Design review: an antibody Fv against a Bacteriovoracales HPt domain-containing protein

Target sequence: MESFTVEIDIDLEDIVPGFLENRRNDIVDLESFYEKREYLELERIGHKVSGSSGGYGFHQLGKIAKAIELVAQEKKDDELSKLIDDFKSYVENVQVSFVKVG

Starting Fv: VH: EVQLVQSGAEVKKPGSSVKVSCKASGYTFRKYRISWVRQAPGQGLEWMGEILPLIDYTYYAQKFQGRVTITADESTSTAYMELSSLRSEDTAVYYCARSNGSDPYALAYWGQGTLVTVSS VL: NFMLTQPHSVSESPGKTVTISCTRSSGSYSSNKFQWYQQRPGSAPTTVIYRNDKRFSGVPDRFSGSIDSSSNSASLTISGLKTEDEADYYCQSYDRGFSPLVFGGGTKLTVL

Predicted complex (target, then binder):
Amino acid sequence: MESFTVEIDIDLEDIVPGFLENRRNDIVDLESFYEKREYLELERIGHKVSGSSGGYGFHQLGKIAKAIELVAQEKKDDELSKLIDDFKSYVENVQVSFVKVG
Amino acid sequence: EVQLVQSGAEVKKPGSSVKVSCKASGYTFRKYRISWVRQAPGQGLEWMGEILPLIDYTYYAQKFQGRVTITADESTSTAYMELSSLRSEDTAVYYCARSNGSDPYALAYWGQGTLVTVSS
Amino acid sequence: NFMLTQPHSVSESPGKTVTISCTRSSGSYSSNKFQWYQQRPGSAPTTVIYRNDKRFSGVPDRFSGSIDSSSNSASLTISGLKTEDEADYYCQSYDRGFSPLVFGGGTKLTVL
């Protein structure tokens, strides 16, 4: 997967790296909970990330996380696996360009 | 029985847009991805993009980014692919295909195809 | 980014066995599975094999898929070849995650 760039308000420069580090930790948890079929934990992470990603400017990540939440409720294992792959790929390949908004 | 039925053939002029429909039946529409794949005359298969209708999650091949829009209408169980700024090399048969429930990286059920001819 | 390379054509007699290869230019097949599709002239593709070696529902057991790590390739094998097997065959693979589905160029199978 190729790297890609997201433009984010420079006012968020101090907090975006921590947000992304937490998402790297979430990859580990998502993979572990998937292997254990811990659907409520997958749903919790999906809900958490979907609710926060838009505020940081990571809109596509928020969609992936929302899909994880909803698909976990339906216990659709193969689609969950693909969405977790998508989450990991996004977090591992996103690059941030801080820009002045407005 | 899973079925994907596509709209009929179209003839278009360069610079215009085409919107192909794919009506699905026999399964829960929102739960499975639908891909669009095209095949130019005498050529192979080319993946264009996909949608997971559950939350309108789309992903497009880089070649088509900015020209393709894939949508889904859950109320009619219908997916759409719109391709804009048409050129003669966009002449192809366009297929919709539903993902395999056992592997979403695989395609399982295919529509009959829609021929789009782009000529001046 | 990777490519899938298939022979342009293969031929074999009825009743015999044919193997169609698909070579991946980069990346590991252990993480990234192969699929196979059949397309008869004038028809939409149909799914034959997914995840390297799983037959899709309704596919006869004379169709089988395999992988070879030493050559980074997948193979579709058709034993007991029948005239109705004459078609184009496409392999397909991916990189896991946020990536396109990639098709090989296709192989025309002729049953003589």
């Amino acid at each position: 997967m190729e790297s890609f760039t997201v433009e984010i308000d420079i006012d968020l420069e101090d907090i975006v790296p921590g947000f992304l580090e937490n998402r790297r930790n979430d990859i580990v948890d998502l993979e572990s909970f998937y292997e254990k079929r811990e659907y409520l934990e997958l749903e919790r992470i999906g809900h958490k990330v979907s609710g926060s990603s838009g505020g940081y400017g990571f809109h596509q990540l928020g969609k992936i996380a929302k899909a994880i939440e909803l698909v976990a409720q339906e216990k659709k294992d193969d689609e969950l696996s693909k969405l977790i792959d998508d989450f990991k790929s996004y977090v591992e390949n996103v690059q941030v360009s801080f820009v002045k908004v407005g | 029985e899973v079925q994907l039925v596509q709209s009929g053939a179209e003839v278009k002029k360069p610079g215009s847009s085409v919107k192909v429909s794919c009506k699905a039946s026999g399964y829960t529409f929102r739960k499975y991805r639908i891909s669009w794949v095209r095949q130019a005359p005498g050529q192979g298969l080319e993946w264009m993009g996909e949608i997971l209708p559950l939350i309108d999650y789309t992903y497009y091949a880089q070649k088509f980014q900015g020209r393709v829009t894939i949508t889904a209408d859950e109320s009619t169980s219908t997916a759409y692919m719109e391709l804009s700024s048409l050129r003669s090399e966009d002449t192809a048969v366009y297929y919709c295909a539903r993902s395999n429930g056992s592997d979403p990286y695989a395609l399982a059920y295919w529509g009959q195809g829609t021929l789009v001819t782009v000529s001046s | 980014n990777f490519m899938l390379t298939q022979p342009h054509s293969v031929s074999e007699s009825p009743g015999k066995t044919v193997t169609i290869s698909c070579t991946r230019s980069s990346g590991s097949y252990s993480s990234n599975k192969f699929q196979w599709y059949q397309q008869r002239p004038g028809s939409a593709p149909t799914t034959v094999i997914y995840r390297n070696d799983k037959r899709f529902s309704g596919v006869p057991d004379r169709f089988s898929g395999s992988i070879d790590s030493s050559s980074n390739s997948a193979s579709l094998t058709i034993s007991g070849l029948k005239t109705e097997d004459e078609a184009d065959y496409y392999c397909q693979s991916y990189d896991r995650g946020f990536s396109p589905l990639v098709f090989g160029g296709g192989t025309k199978l002729t049953v003589l």

Binder residues carry H: for the heavy chain or L: for the light chain, and target residues have no prefix. Numbering runs sequentially along each chain, without an antibody scheme. All structures and binding outcomes here are computed, and none has been tested by experiment.

The site is mostly helical. At one side, CDR-H2 lays H:Leu54, H:Ile55 and H:Tyr57 over a nonpolar patch formed by Ile64, Ala67 and Leu70. The rest is largely charged: H:Arg30 and H:Lys31 pair with Glu74, H:Arg33 with Glu79 and Asp86, and L:Arg96 with Asp85, while H:Pro104 and H:Tyr105 rest against Lys82. The light chain also reaches Met1, Glu2 and Ser89. Each round mutates the best design so far, called the parent, and is compared with it.

1. For H:R33I, the predicted change in binding is a large decrease. In the parent, this CDR-H1 arginine forms salt bridges with Glu79 and Asp86 and lies against Lys82 despite their like charges. The variant cannot be placed reliably on the target, plausibly because a short, neutral isoleucine can pair with neither acid. The parent stays.

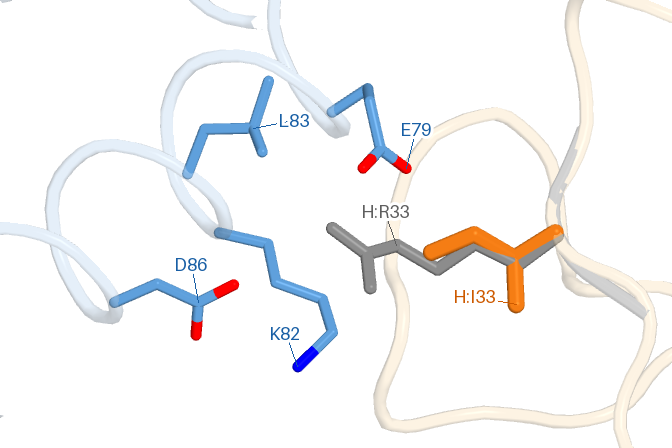
H:R33I laid onto the parent's pose, with the old side chain in gray, the new one in orange, and target residues Glu79, Lys82, Leu83 and Asp86 in blue. The close-ups each come from a single predicted structure, whose polar contacts are dashed; the description keeps to bonds found in a majority of the models.

2. H:Y32E is flagged as probably indistinguishable from the parent in predicted binding. The CDR-H1 tyrosine only grazes Lys76, whereas glutamate forms a salt bridge with it, and L:Arg96 gains a hydrogen bond to Ser81. Losses elsewhere may cancel these gains: the H:Arg33 bridge to Asp86 goes, as do hydrogen bonds to Asp85 and Ser89. The mutation is not kept.

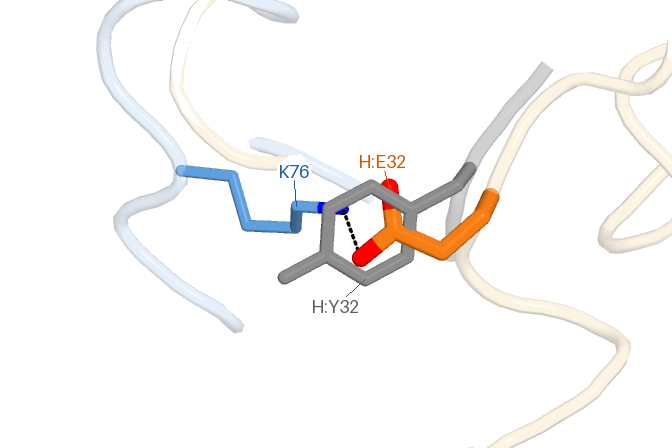
H:Y32E beside target residue Lys76.

3. The status of H:Y57L is a computed affinity greatly improved over the parent. The CDR-H2 tyrosine packs against Gln60 and Ile64 and hydrogen-bonds to Asp86. Leucine keeps the packing and gives up the bond, so the contacts alone do not explain the gain. A smaller aliphatic side chain may simply fit better beside Ile64. This variant becomes the parent.

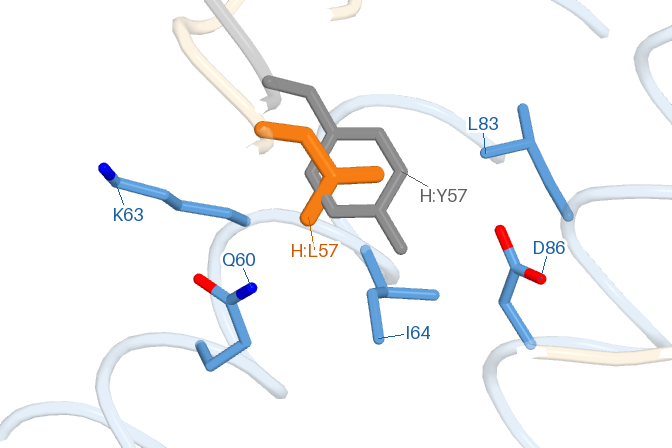
H:Y57L with target residues Gln60, Lys63, Ile64, Leu83 and Asp86.

4. The model suggests that L:G97K leaves affinity lower than before. The backbone hydrogen bond from this CDR-L3 position moves from Lys82 to Ser89. H:Glu50 picks up Lys82 and H:Tyr59 picks up Asp86, but H:Leu57 and L:Phe98 lose their packing against Gln60, and L:Phe98 also stops packing against Asp86. Glycine may allow a loop shape that lysine disturbs, and it stays.

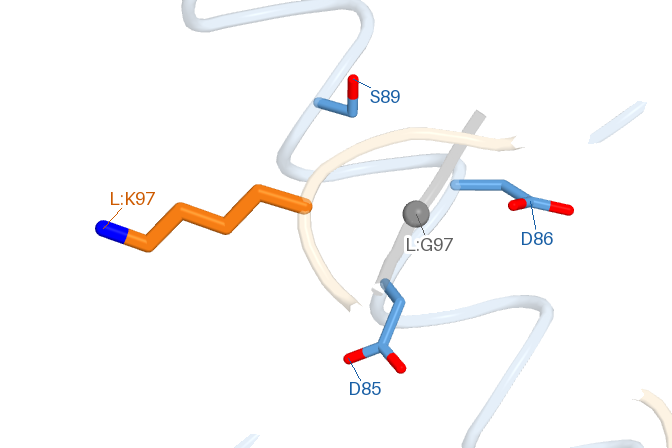
L:G97K with target residues Asp85, Asp86 and Ser89.

5. H:E50K + H:I55L + H:Y105D is expected to leave the Fv far less able to bind. In the parent, H:Glu50 brushes Lys82, H:Ile55 now lies on Lys63 and Lys66, and H:Tyr105 covers Lys82 while hydrogen-bonding to Asp85. No dependable pose emerges for the variant. A lysine near Lys82 and an aspartate near Asp85 could both be repelled, though no single mutation can be blamed. All three are dropped.

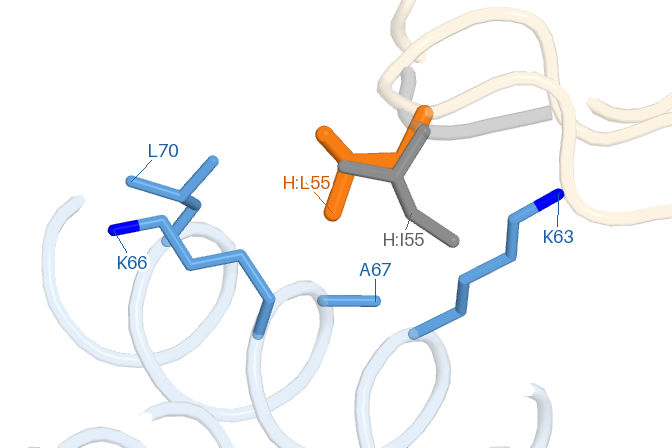
H:I55L with target residues Lys63, Lys66, Ala67 and Leu70.

6. As I read the prediction, H:E50D + H:L54T + H:D56T is a loss for binding. Within CDR-H2, H:Asp50 loses the faint contact with Lys82, H:Thr54 still meets Leu70, and H:Thr56 gives up a backbone hydrogen bond to Lys63. The Glu74 salt bridge passes from H:Lys31 to H:Arg30, and H:Leu57 slips off Gln60. Threonine may offer Leu70 too little nonpolar surface, but the three effects cannot be separated. The parent is unchanged.

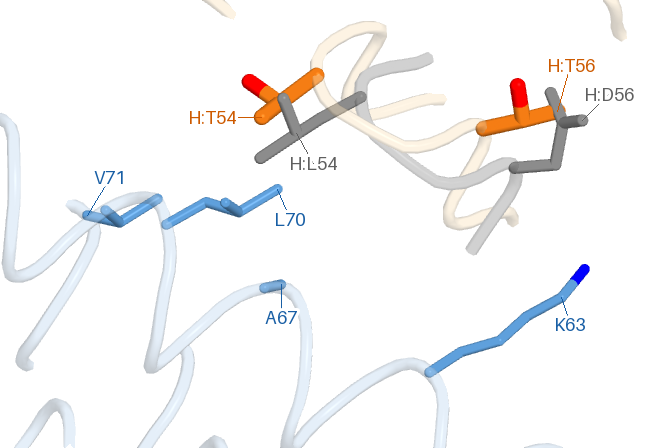
H:L54T + H:D56T with target residues Lys63, Ala67, Leu70 and Val71.

7. For H:Y105N + L:G97V + L:S99R, computed binding shows a large decrease. H:Asn105 packs against Lys82 and hydrogen-bonds to it, but lacks the tyrosine's bond to Asp85. The L:Val97 backbone trades Lys82 for Met1 and Ser89, and L:Arg99, replacing a serine that skims Met1, bridges to Asp86 while sitting near the positive Lys82. The packing lost in round 4 is lost again, which suggests that new polar contacts do not make up for a disturbed fit. The set is discarded.

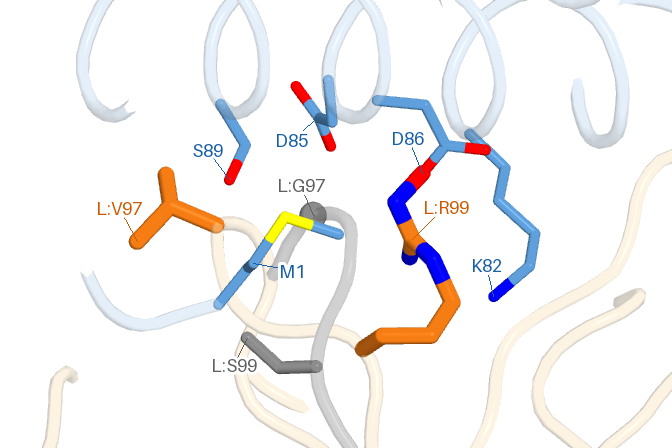
L:G97V + L:S99R with target residues Met1, Lys82, Asp85, Asp86 and Ser89.

8. L:R51H is flagged as probably level with the parent in modelled affinity. This CDR-L2 arginine makes only glancing contact with Asp78, and histidine has no consistent partner, so there appears to be little to lose in this parent. Arginine stays.

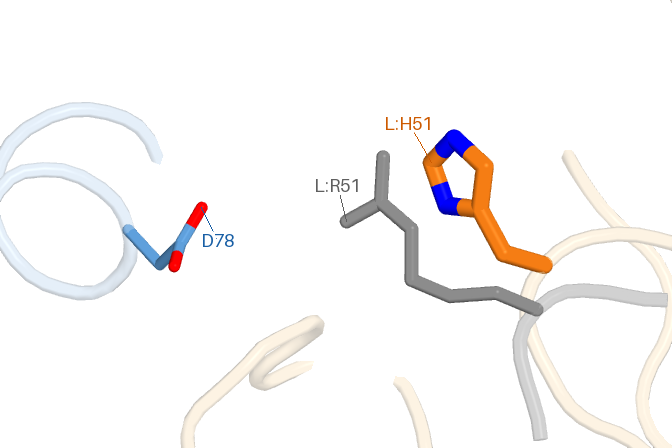
L:R51H with target residue Asp78.

9. H:Y105T comes out with predicted affinity diminished versus the parent. Threonine at this CDR-H3 position still packs against Lys82 but makes no hydrogen bond to Asp85, presumably for lack of reach. Although H:Tyr59 gains Asp86, H:Arg33 loses its bridge there, H:Leu57 leaves Gln60, and L:Gly97 loses its bond to Lys82. The ring may help seat the surrounding loops, and tyrosine is retained.

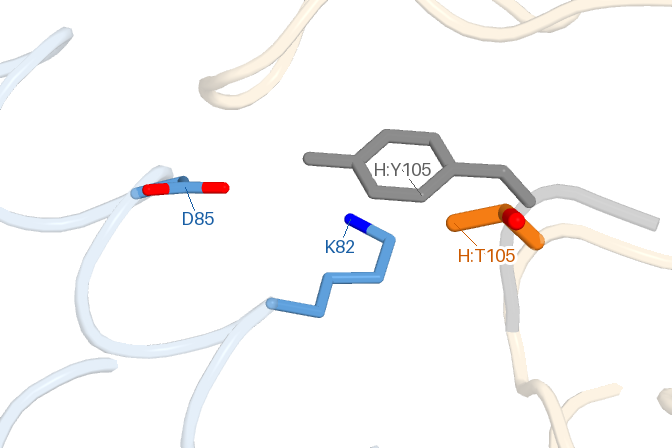
H:Y105T with target residues Lys82 and Asp85.

10. The model suggests that H:L54F + H:I55V + H:S102N leaves affinity higher than before. H:Phe54 adds Ala67 to the existing Leu70 contact, H:Val55 covers Lys66 and Ala67 in place of Lys63 and Lys66, and H:Asn102, like the serine, hardly reaches Asp78. H:Asp56 gains a salt bridge with Lys63, and H:Leu57 packs against that lysine too. A better CDR-H2 fit may outweigh the lost links from H:Arg33 to Asp86, H:Tyr105 to Asp85 and L:Phe98 to Gln60, but this round isolates no mutation. All three enter the new parent.

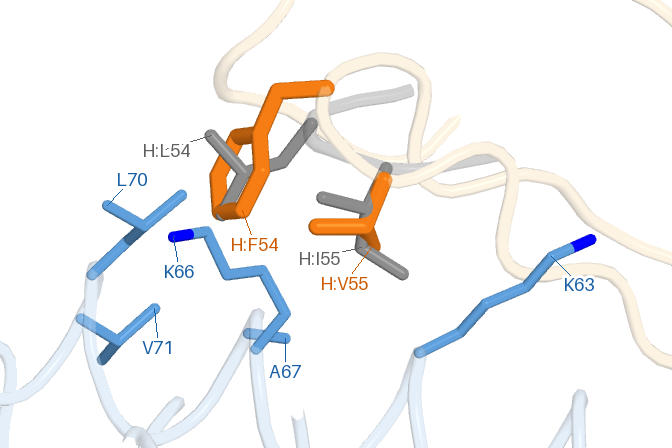
H:L54F + H:I55V with target residues Lys63, Lys66, Ala67, Leu70 and Val71.

11. H:K31E + H:V55K + H:Y59R is predicted to leave the Fv much less able to bind. In the parent, H:Lys31 pairs with Glu74, H:Val55 sits on Lys66 and Ala67, and H:Tyr59 packs against Asp86 and hydrogen-bonds to it. The variant's placement is too uncertain to assign contacts. Glutamate facing Glu74 and lysine facing Lys66 are both plausible sources of repulsion. None of the mutations is carried forward.

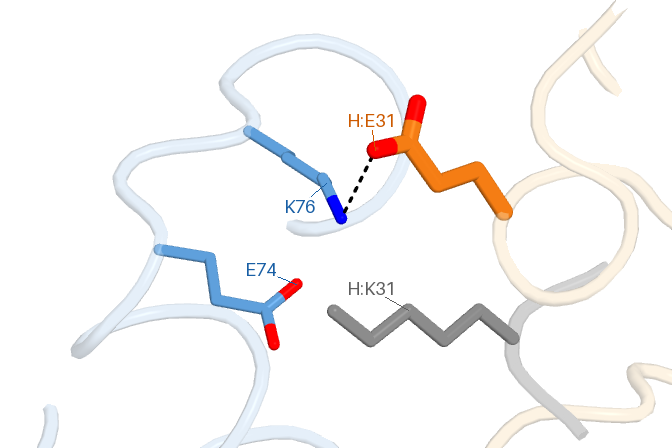
H:K31E with target residues Glu74 and Lys76.

12. The way I see it, H:F54L is a predicted gain for binding. Restoring leucine keeps Leu70 and gives up Ala67, and H:Asp56 loses its salt bridge with Lys63. In return, H:Val55 reaches Lys63, H:Arg33 regains Asp86, and H:Tyr105 regains Asp85. The bulkier ring may have held these distant contacts apart, and the benefit in round 10 seems to come from one or both of the other mutations. This variant becomes the parent.

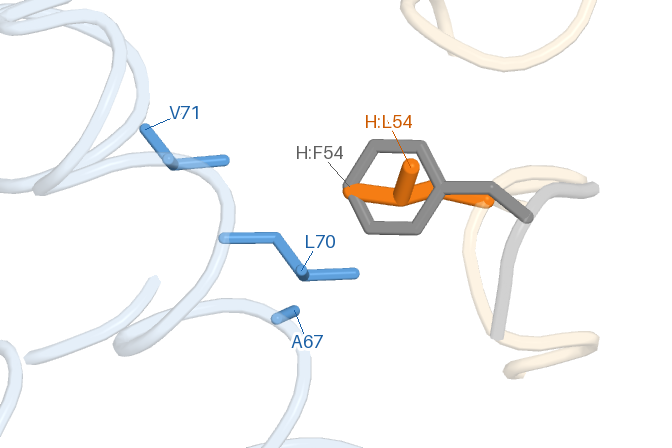
H:F54L with target residues Ala67, Leu70 and Val71.

13. For H:P104D, the modelled change in binding is a large decrease. The CDR-H3 proline nestles against Asp78, Glu79 and Lys82, whereas the variant has no trustworthy bound arrangement. Aspartate would put a negative charge beside two acids and remove proline's restraint on the loop, and either could account for the drop. Proline stays.

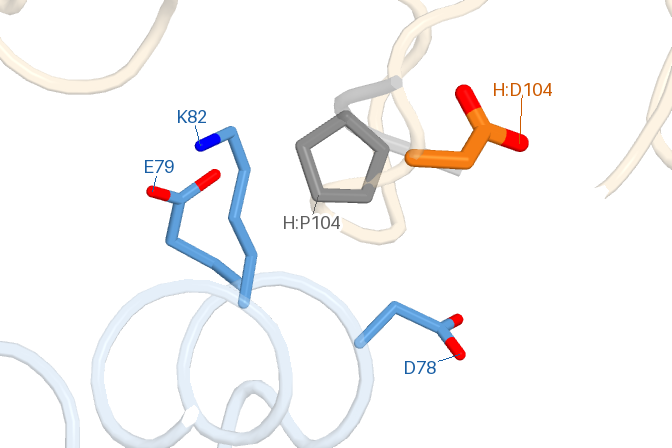
H:P104D laid onto the parent's pose, with target residues Asp78, Glu79 and Lys82.

14. H:R33L is flagged in the prediction as probably far looser than the parent. Arginine again bridges Glu79 and Asp86 alongside Lys82, and its replacement again leaves the pose unresolved. Since leucine fares like isoleucine, the likely cause is the missing charge and reach, whatever the branching. The mutation is dropped.

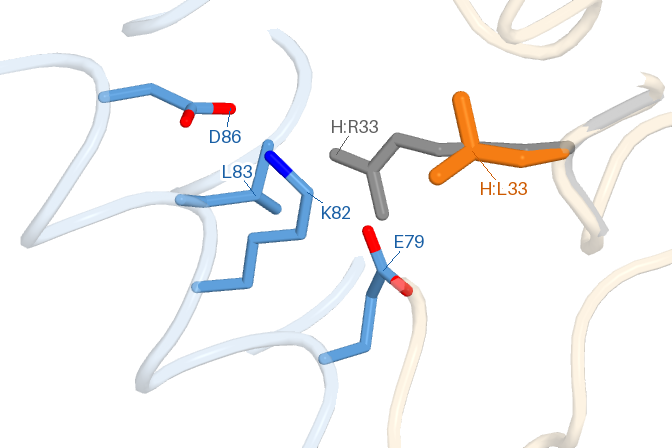
H:R33L laid onto the parent's pose, with target residues Glu79, Lys82, Leu83 and Asp86.

15. The status of L:F98N is a predicted affinity roughly retained from the parent. Phenylalanine packs against Met1 and Asp86, with backbone hydrogen bonds to Asp86 and Ser89, while asparagine keeps only Met1. H:Tyr59 moves onto Asp86, which may compensate, and the L:Gly97 backbone bond switches from Lys82 to Ser89. The parent is kept.

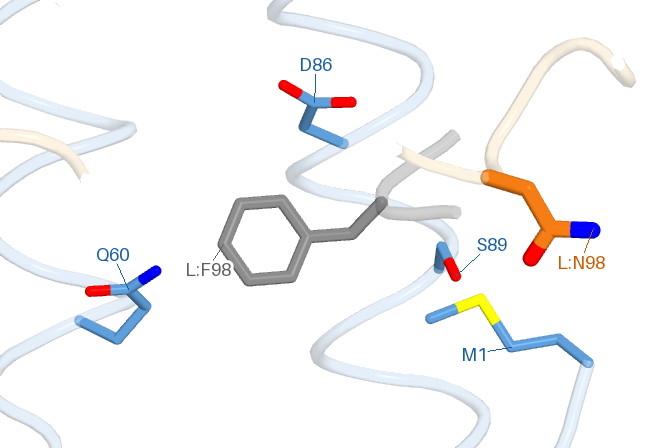
L:F98N with target residues Met1, Gln60, Asp86 and Ser89.

The highest-ranked variant is the one from round 12. It differs from the start by H:I55V + H:Y57L + H:S102N and is predicted to bind far better, with a confidently modelled interface.

Its sequence: VH: EVQLVQSGAEVKKPGSSVKVSCKASGYTFRKYRISWVRQAPGQGLEWMGEILPLVDLTYYAQKFQGRVTITADESTSTAYMELSSLRSEDTAVYYCARSNGNDPYALAYWGQGTLVTVSS VL: NFMLTQPHSVSESPGKTVTISCTRSSGSYSSNKFQWYQQRPGSAPTTVIYRNDKRFSGVPDRFSGSIDSSSNSASLTISGLKTEDEADYYCQSYDRGFSPLVFGGGTKLTVL

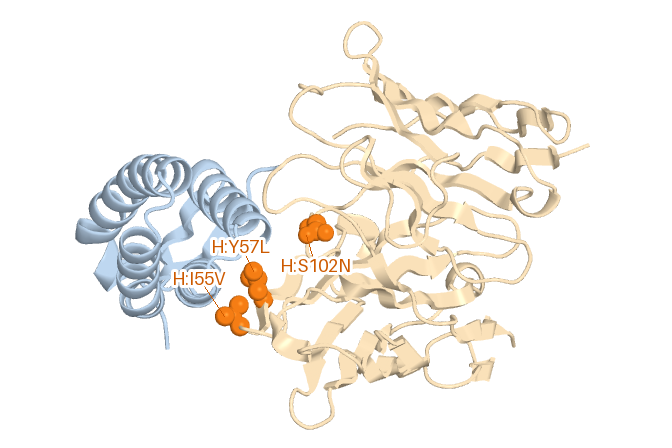
The whole final complex, with the target in pale blue, the binder in pale orange, and the side chains of H:I55V + H:Y57L + H:S102N as orange spheres.

The predictions favor modestly sized aliphatic side chains along the target helix from Gln60 to Leu70. H:Leu57 in place of tyrosine gives the largest gain, and H:Leu54 ranks above phenylalanine. H:Val55 fits this picture, although its effect is never separated from that of H:Asn102.

On the charged side, they favor a long, positive H:Arg33 between Glu79 and Asp86, a compact, neutral H:Pro104 against Asp78 and Glu79, and H:Tyr105 to cover Lys82 and reach Asp85. Glycine is preferred at L:97. H:Lys31, L:Arg51 and L:Arg96 add salt bridges to Glu74, Asp78 and Asp85 in the final model, while H:32, L:51 and L:98 each tolerate the one substitution tried.

The changes to avoid are aliphatic residues at H:33, an acid at H:104, a short side chain at H:105 and added bulk at L:97. Like charges facing Lys66, Glu74, Lys82 or Asp85 also look unfavorable, though that evidence comes from combined mutations. Overall, the predictions favor preserving the fit across the site over adding a salt bridge at its expense.